Biochemist: What is the target, and where does the binder sit?

Structural biologist: It is a YwqK family antitoxin from Streptomyces, or possibly one domain of it. The site is mostly strands and loops, mixing nonpolar patches with charged side chains.

Biochemist: The target's sequence is: MKTRIEEDDCDFGDDMLVYHNGEPLTGEVVTRDAEGRMISLVHYVGGITSGPQTHWYADGSKKTEGTVMRGEAVGEWRSWHANGQLSEYTLFSQHGEYMRRQRWDKDGNLTVDKSYTA

The starting design, a 73-residue minibinder, is: MLKFPAKKMGFEDLMQFFKHQAKKNGISPEAFEVFEKQMEELLKEKDISEFALSREVQEEFLRLFLEFVAANQ

Backbone model:
């Protein structure tokens, strides 16, 4: 059973680990804006980001989405401009290495497209 | 001062730690927001993904954060 914890109840340590009640956190951490809206949901294992991450704009639209393994991005990552246009797509290997990077401006024009082959 | 992060981090993850460290040092949320926007602008100039900051960028942002903290108390 996953535990969902509010960001304000966490201690973000000087060692770059996240703690809850004195122990390295395992669970989901929710961040809210001043109006109480959820703007972030981040999974932790042993105080280190691990699992899905989602960030939202205040209007509830997605801002970023992807997966982390032990503090490093893996797999497909996406971000969007506030207007809903895709902003970035990055594909990472299971070891956190770039495989593809694409960026678009707010009008949907591709501005970066790089492939990384072994 | 703050210990250097040992891991390659996403921009949002790094800023989360900086935000909490700024708060611990009595820095207003408004001042930190200005700092965060400045880092976002710098990141746009770099040829890297916001989801995986290089060691060099993490070190640069940490140096700038420590300067920001010192300048704001």
């Amino acid at each position: 059973m996953k535990t969902r914890i509010e960001e304000d109840d966490c201690d973000f340590g000087d060692d770059m680990l996240v703690y809850h009640n004195g122990e390295p956190l395992t669970g989901e951490v929710v961040t809210r804006d001043a109006e109480g809206r959820m703007i972030s949901l981040v999974h932790y294992v042993g105080g280190i980001t691990s699992g899905p991450q989602t960030h939202w704009y205040a209007d509830g639209s997605k801002k970023t989405e992807g997966t982390v393994m032990r503090g490093e991005a893996v797999g497909e990552w996406r971000s969007w401009h506030a207007n809903g246009q895709l902003s970035e797509y990055t594909l990472f290997s299971q070891h956190g290495e770039y495989m593809r990077r694409q960026r678009w401006d707010k009008d949907g024009n591709l501005t970066v497209d790089k492939s990384y082959t072994a | 001062m703050l210990k250097f992060p040992a891991k390659k981090m996403g921009f949002e993850d790094l800023m989360q730690f900086f935000k909490h460290q700024a708060k611990k040092n009595g820095i207003s949320p408004e001042a930190f927001e200005v700092f965060e926007k400045q880092m976002e602008e710098l990141l746009k100039e770099k040829d890297i993904s916001e989801f995986a900051l290089s060691r060099e960028v993490q070190e640069e942002f940490l140096r700038l954060f420590l300067e920001f903290v010192a300048a704001n108390q």

Structural biologist: All the structures here are predictions, and every effect on binding is computed from them rather than measured.

Biochemist: What does D47E do, in a binder loop?

Structural biologist: Predicted binding is essentially unchanged, so the starting design remains the parent, the best so far. Asp47 forms salt bridges with the target's Arg101 and Lys114, while the longer glutamate hardly reaches either. Small gains nearby may compensate.

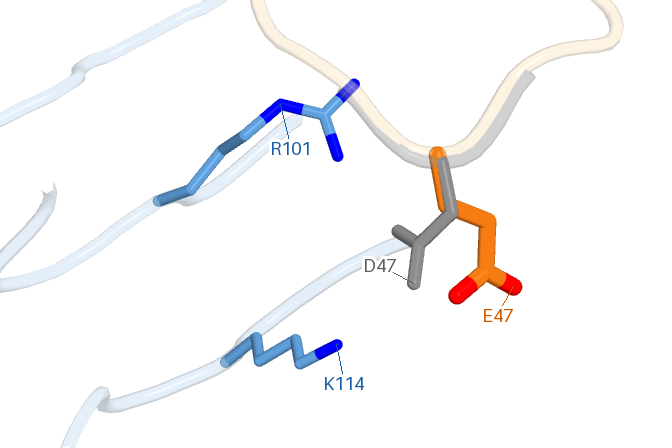
D47E beside the target's Arg101 and Lys114, with the old side chain gray, the new one orange and target residues blue. Each close-up shows one of several predicted models, with close polar atoms joined by dashes; the text follows the consensus of the predictions, so the two can differ.

Biochemist: And F17T, in the binder's first helix?

Structural biologist: That mutant is a poorer predicted binder. The binder's Phe17 lies against the target's Phe12, Met16, Leu17 and Val18, whereas threonine reaches only Met16. A small polar side chain probably leaves this hydrophobic patch underfilled.

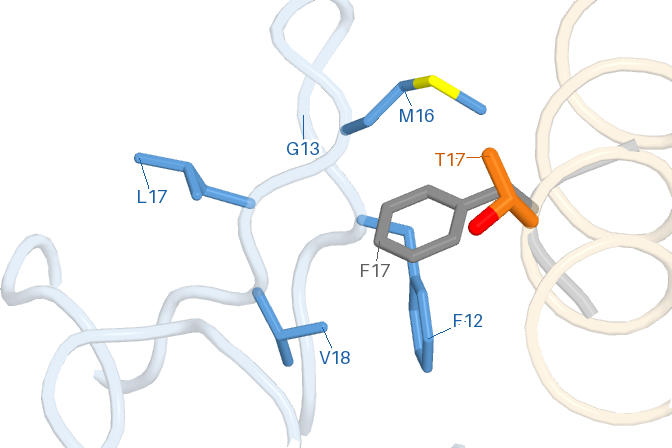
F17T with the target's Phe12, Met16, Leu17 and Val18.

Biochemist: What about K3R with K7R, in the binder's N-terminal loop?

Structural biologist: The calculation favors the pair, and this mutant becomes the parent. Lys3 only grazes the target's Asp14, but Arg3 makes a backbone-to-backbone hydrogen bond with it. Lys7 has no lasting contact, while Arg7 hydrogen-bonds to the backbone of the target's Met16 and rests against its Gly71 and Glu72. Arginine's broad, flat tip suits both jobs, though either swap could be responsible.

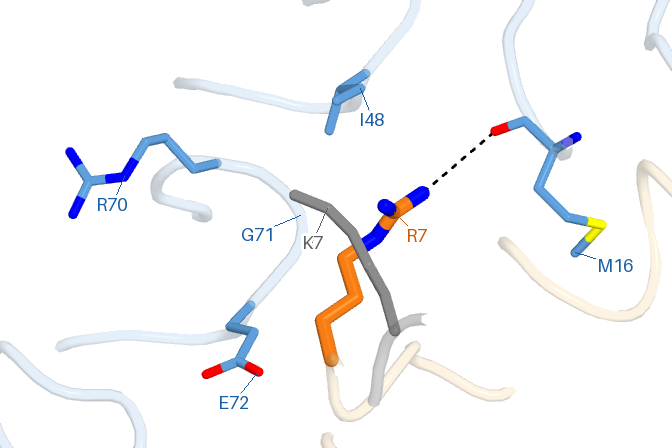
K7R with the target's Met16, Gly71 and Glu72.

Biochemist: How does R7Y fare together with F51W?

Structural biologist: It is computed to be strongly unfavorable. The binder's Tyr7 gives up the arginine's contacts and leans on the target's Phe12 instead. In another binder loop, Phe51 sits against the target's Thr64, Trp77, Arg78, Ser79, Glu88, Thr90 and Phe92, and tryptophan keeps all but Phe92. The lost arginine, the bulkier ring or both could be the cost.

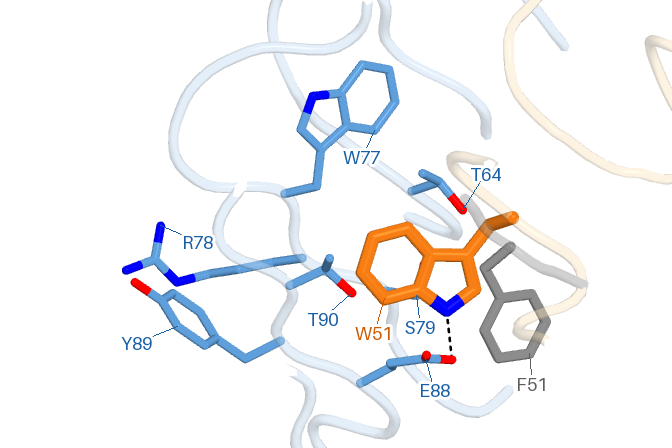
F51W with the target's Thr64, Trp77, Glu88 and Thr90, the old binder laid onto the new pose.

Biochemist: What if the only swap is F51E?

Structural biologist: That is a far poorer predicted binder. Its placement is too uncertain to read new contacts from. Where the phenylalanine sits, a carboxylate would face the target's aromatic Trp77 and Phe92 and its acidic Glu88, so burial and repulsion are plausible penalties.

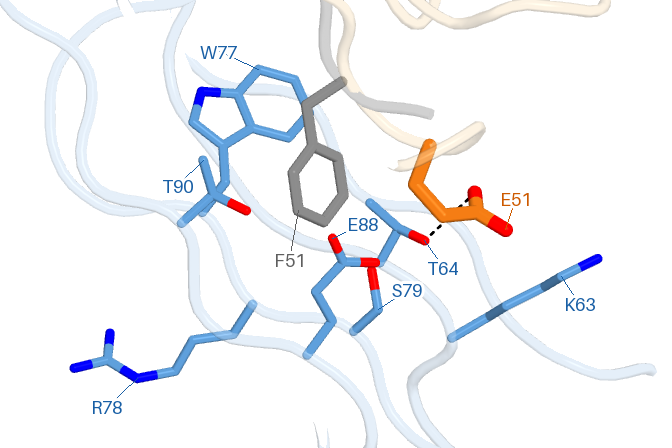
F51E with the target's Thr64, Trp77, Glu88 and Thr90.

Biochemist: How about P5W with K19Y?

Structural biologist: The calculation disfavors them. In the binder's N-terminal loop, Pro5 nestles against the target's Met16, which tryptophan merely brushes. In the first helix, Lys19 has a salt bridge to the target's Glu7, and uncharged tyrosine finds no stable partner. Each swap loses something, so I can't divide the blame.

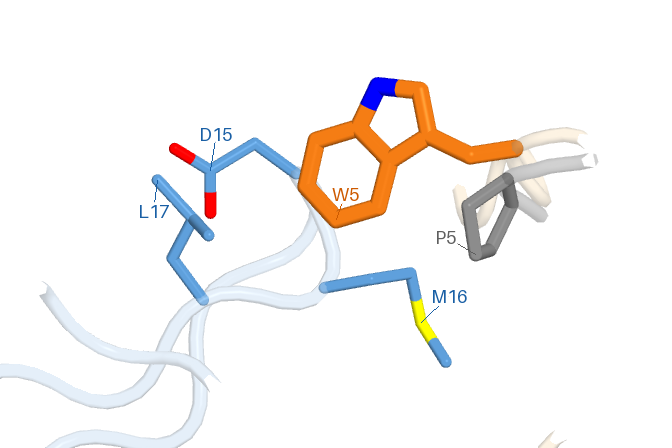
P5W with the target's Asp15, Met16 and Leu17.

Biochemist: What does F17T do in the current parent?

Structural biologist: Again it is computed to be unfavorable. Threonine keeps the target's Met16 but loses its Phe12, Leu17 and Val18. New hydrogen bonds appear elsewhere while others vanish, and they apparently don't replace the ring's packing.

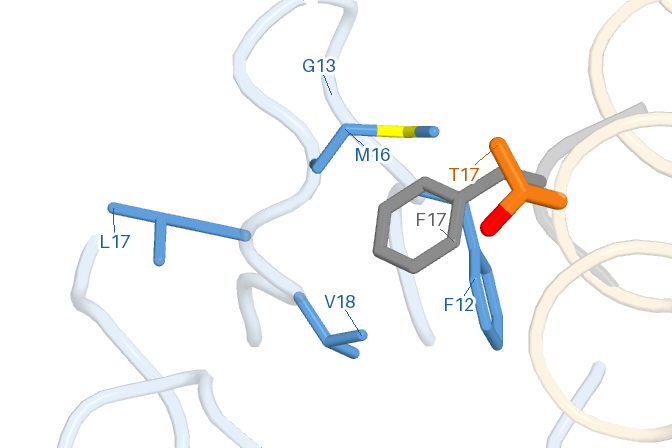
F17T against the target's Phe12, Met16, Leu17 and Val18.

Biochemist: And K8R, in the N-terminal loop?

Structural biologist: The calculation finds little difference, so the parent stays. The backbone of the binder's Lys8 hydrogen-bonds to the target's Glu72, while Arg8 bonds to the backbone of the target's Gly96. That looks like an even trade.

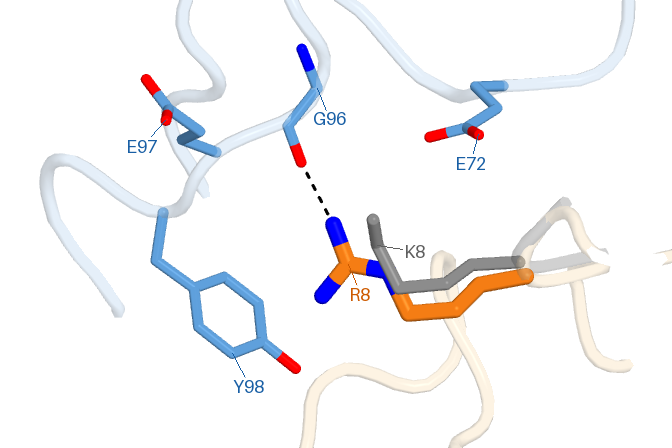
K8R with the target's Glu72, Gly96 and Tyr98.

Biochemist: What happens with S49I plus F51W?

Structural biologist: This mutant is heavily disfavored by the calculation. The binder's loop residue Ser49 hydrogen-bonds to the target's Glu88. Isoleucine has no hydroxyl to do that, though it still lies against the target's Tyr98 and Arg101. Trp51 keeps all the phenylalanine's neighbors, so the contacts don't fully explain so large a drop.

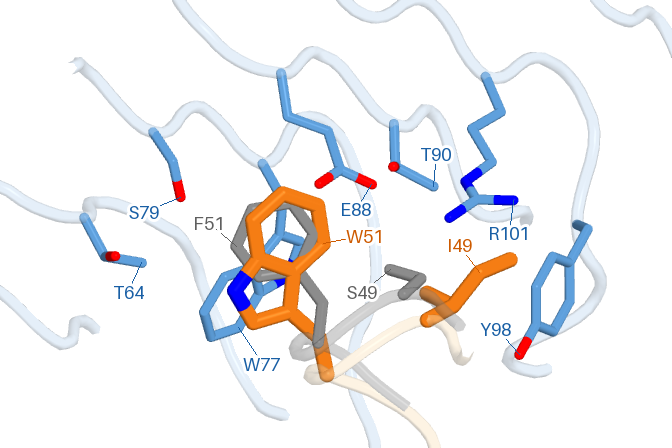
F51W and S49I with the target's Trp77, Glu88, Tyr98 and Arg101.

Biochemist: And M1Q with F51N?

Structural biologist: Together they give a poorer predicted binder. At the binder's N-terminus, Gln1 gains a hydrogen bond through its backbone to the target's Asp14, which Met1 scarcely contacts. Asn51 keeps only the target's Trp77 and Phe92. A polar amide may sit badly against those rings, but that swap isn't tested alone.

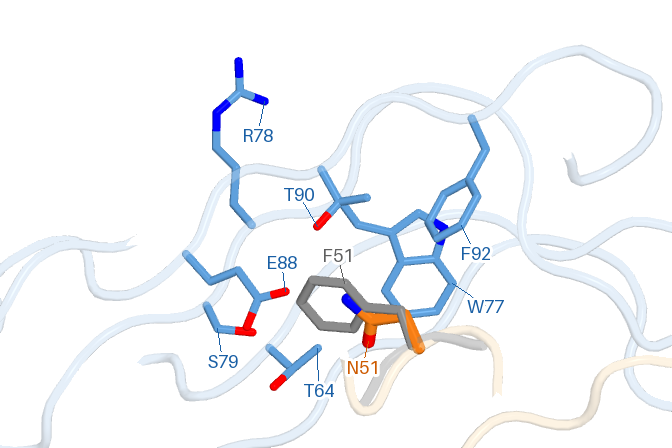
F51N with the target's Thr64, Trp77, Glu88 and Phe92.

Biochemist: What about F17Y and H20I, both in the first helix?

Structural biologist: The combination is computed to be unfavorable. The binder's Tyr17 keeps the target's Phe12 and Met16 and hydrogen-bonds to the Met16 backbone, but loses the target's Leu17 and Val18. The binder's Ile20 touches the target's Glu7 and Phe12, yet cannot make the histidine's hydrogen bond to Glu7. Either loss could matter.

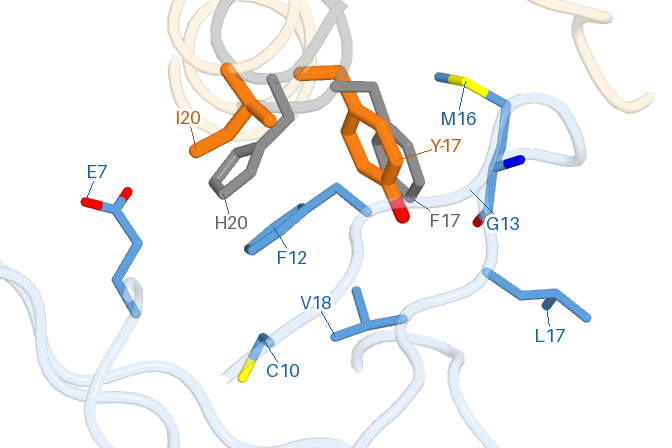
F17Y and H20I with the target's Glu7, Phe12, Met16, Leu17 and Val18.

Biochemist: How does F4L do, in the N-terminal loop?

Structural biologist: It is a better predicted binder and takes over as the parent. The local contacts don't explain it, since the binder's Phe4 rests on the target's Met16 and leucine hardly does. Elsewhere, the backbones of the binder's Ile48 and Ser49 gain hydrogen bonds to the target's Arg103 and Tyr98, while other bonds go. Perhaps the smaller side chain lets the binder settle differently.

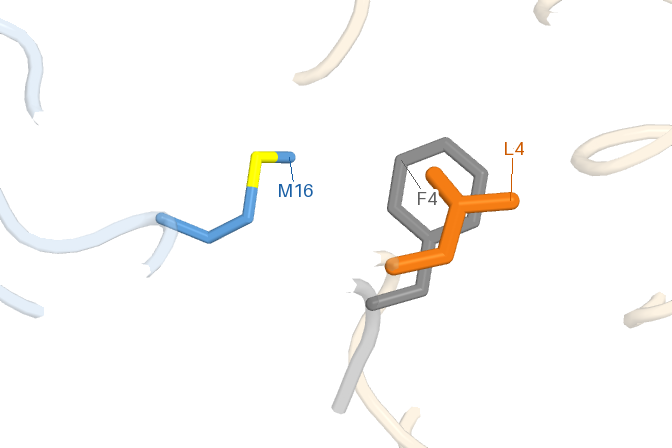
F4L beside the target's Met16.

Biochemist: And L2H with K19Y?

Structural biologist: That mutant is disfavored by the calculation. The binder's Leu2 packs against the target's Met16, whereas the more polar histidine only skims the target's Asp14. The binder's neighboring Met1 and Arg3 lose their backbone bonds to that aspartate, suggesting a loosened loop. Tyr19 again forfeits the salt bridge to the target's Glu7, so the cause isn't isolated.

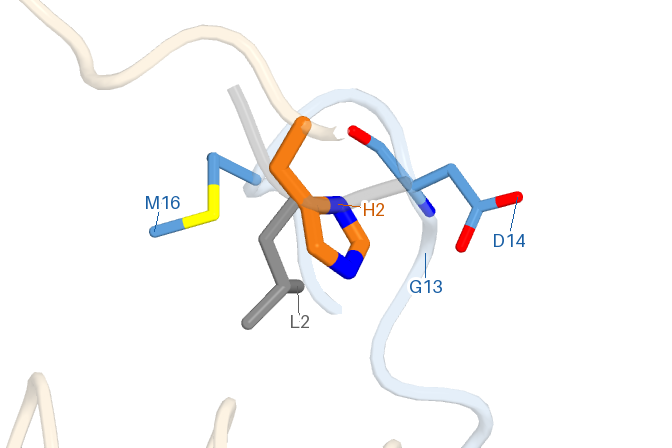
L2H with the target's Gly13, Asp14 and Met16.

Biochemist: What comes of L14T with F17I, in the first helix?

Structural biologist: A much poorer predicted binder. The binder's Leu14 has only a glancing contact with the target's Met16, and threonine has nothing consistent. Isoleucine at binder position 17 is hydrophobic, yet reaches only that methionine, so the ring's shape may matter too. Both new residues are also beta-branched, which could strain the helix.

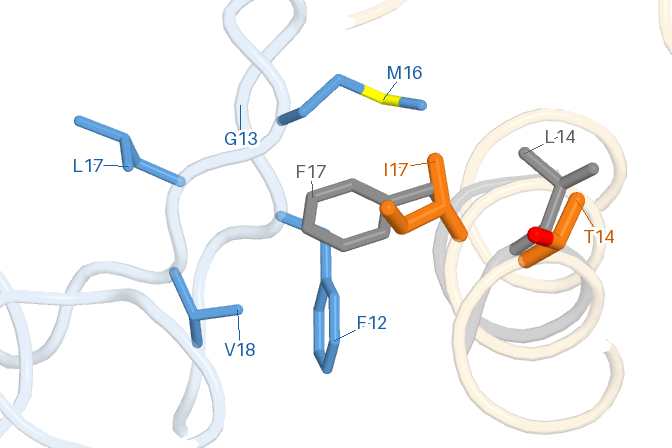
F17I and L14T with the target's Phe12, Met16, Leu17 and Val18.

Biochemist: How about M1Y with S49I?

Structural biologist: Those swaps are computed to be unfavorable. The binder's Tyr1 keeps the backbone bond that Met1 now makes to the target's Asp14. Ile49 lies against the target's Tyr98 and Arg101, but loses the serine's hydrogen bonds to the target's Glu88, Thr90 and Tyr98. That seems the likelier cost, though the swaps come together.

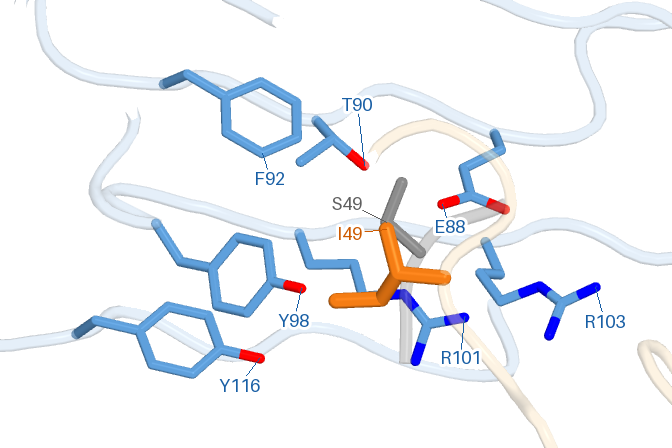
S49I with the target's Glu88, Thr90, Tyr98 and Arg101.

Biochemist: And Q16K with F51A?

Structural biologist: The calculation favors this mutant, making it the new parent. In the binder's first helix, Gln16 touches the target's Phe12 and hydrogen-bonds to its Thr31. Lysine keeps both, and adds a salt bridge to the target's Glu7 and a hydrogen bond to its Ser40. Ala51 retains only the target's Trp77 and Phe92, as asparagine does, but brings no polar group. The binder's Glu50 gains a hydrogen bond to the target's Thr64, while Ser49 loses its bond to the target's Glu88. Alanine may help, or lysine may outweigh its cost.

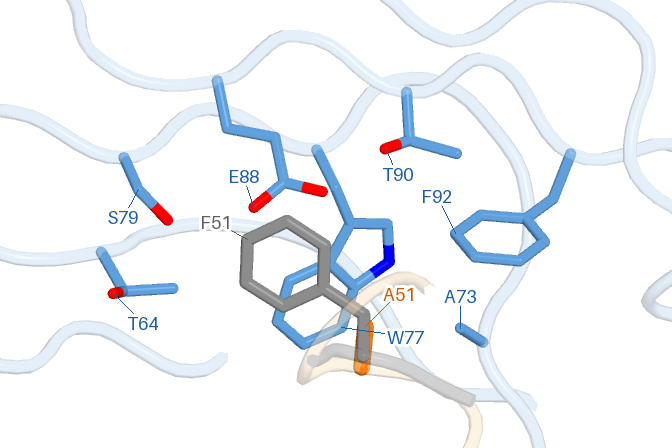
F51A with the target's Thr64, Trp77, Glu88 and Phe92.

Biochemist: Which design is best overall?

Structural biologist: That one, carrying K3R, F4L, K7R, Q16K and F51A. It is a far better predicted binder than the start, and its interface is modelled with confidence.

Its sequence is: MLRLPARKMGFEDLMKFFKHQAKKNGISPEAFEVFEKQMEELLKEKDISEAALSREVQEEFLRLFLEFVAANQ

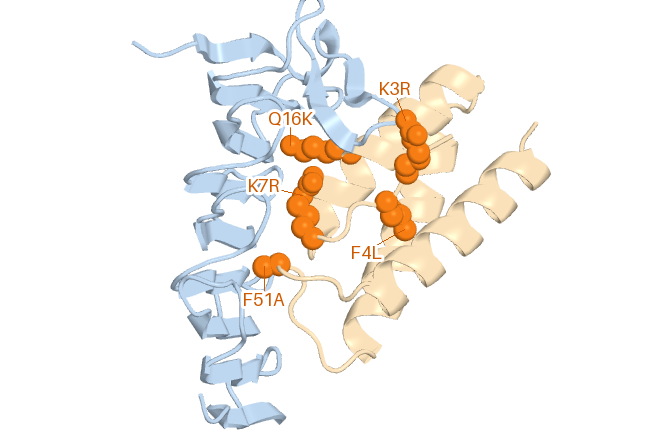
The final complex, with the target pale blue, the binder pale orange and side chains that differ from the start as orange spheres.

Biochemist: So what does this target want from a binder?

Structural biologist: In the first helix, the predictions favor phenylalanine at binder position 17, covering the target's Phe12, Met16, Leu17 and Val18. Around the target's Glu7, they favor positive or hydrogen-bonding side chains, namely the binder's Lys16, Lys19 and His20.

In the N-terminal loop, they favor the binder's Leu2 and Pro5 against the target's Met16, leucine over phenylalanine at position 4, and the arginine pair at 3 and 7. In the other contact loop, the favored design has an acid at 47 facing the target's Arg101 and Lys114, a small polar serine at 49, and a nonpolar residue at 51 against the target's Trp77 and Phe92, where alanine suffices alongside Lys16.

The clearest things to avoid are threonine at binder position 17 and glutamate at 51. The predictions also disfavor mutants with tyrosine or isoleucine at 17, tyrosine at 19, isoleucine at 49, and tryptophan or asparagine at 51, although those verdicts, like much of this advice, rest on paired swaps.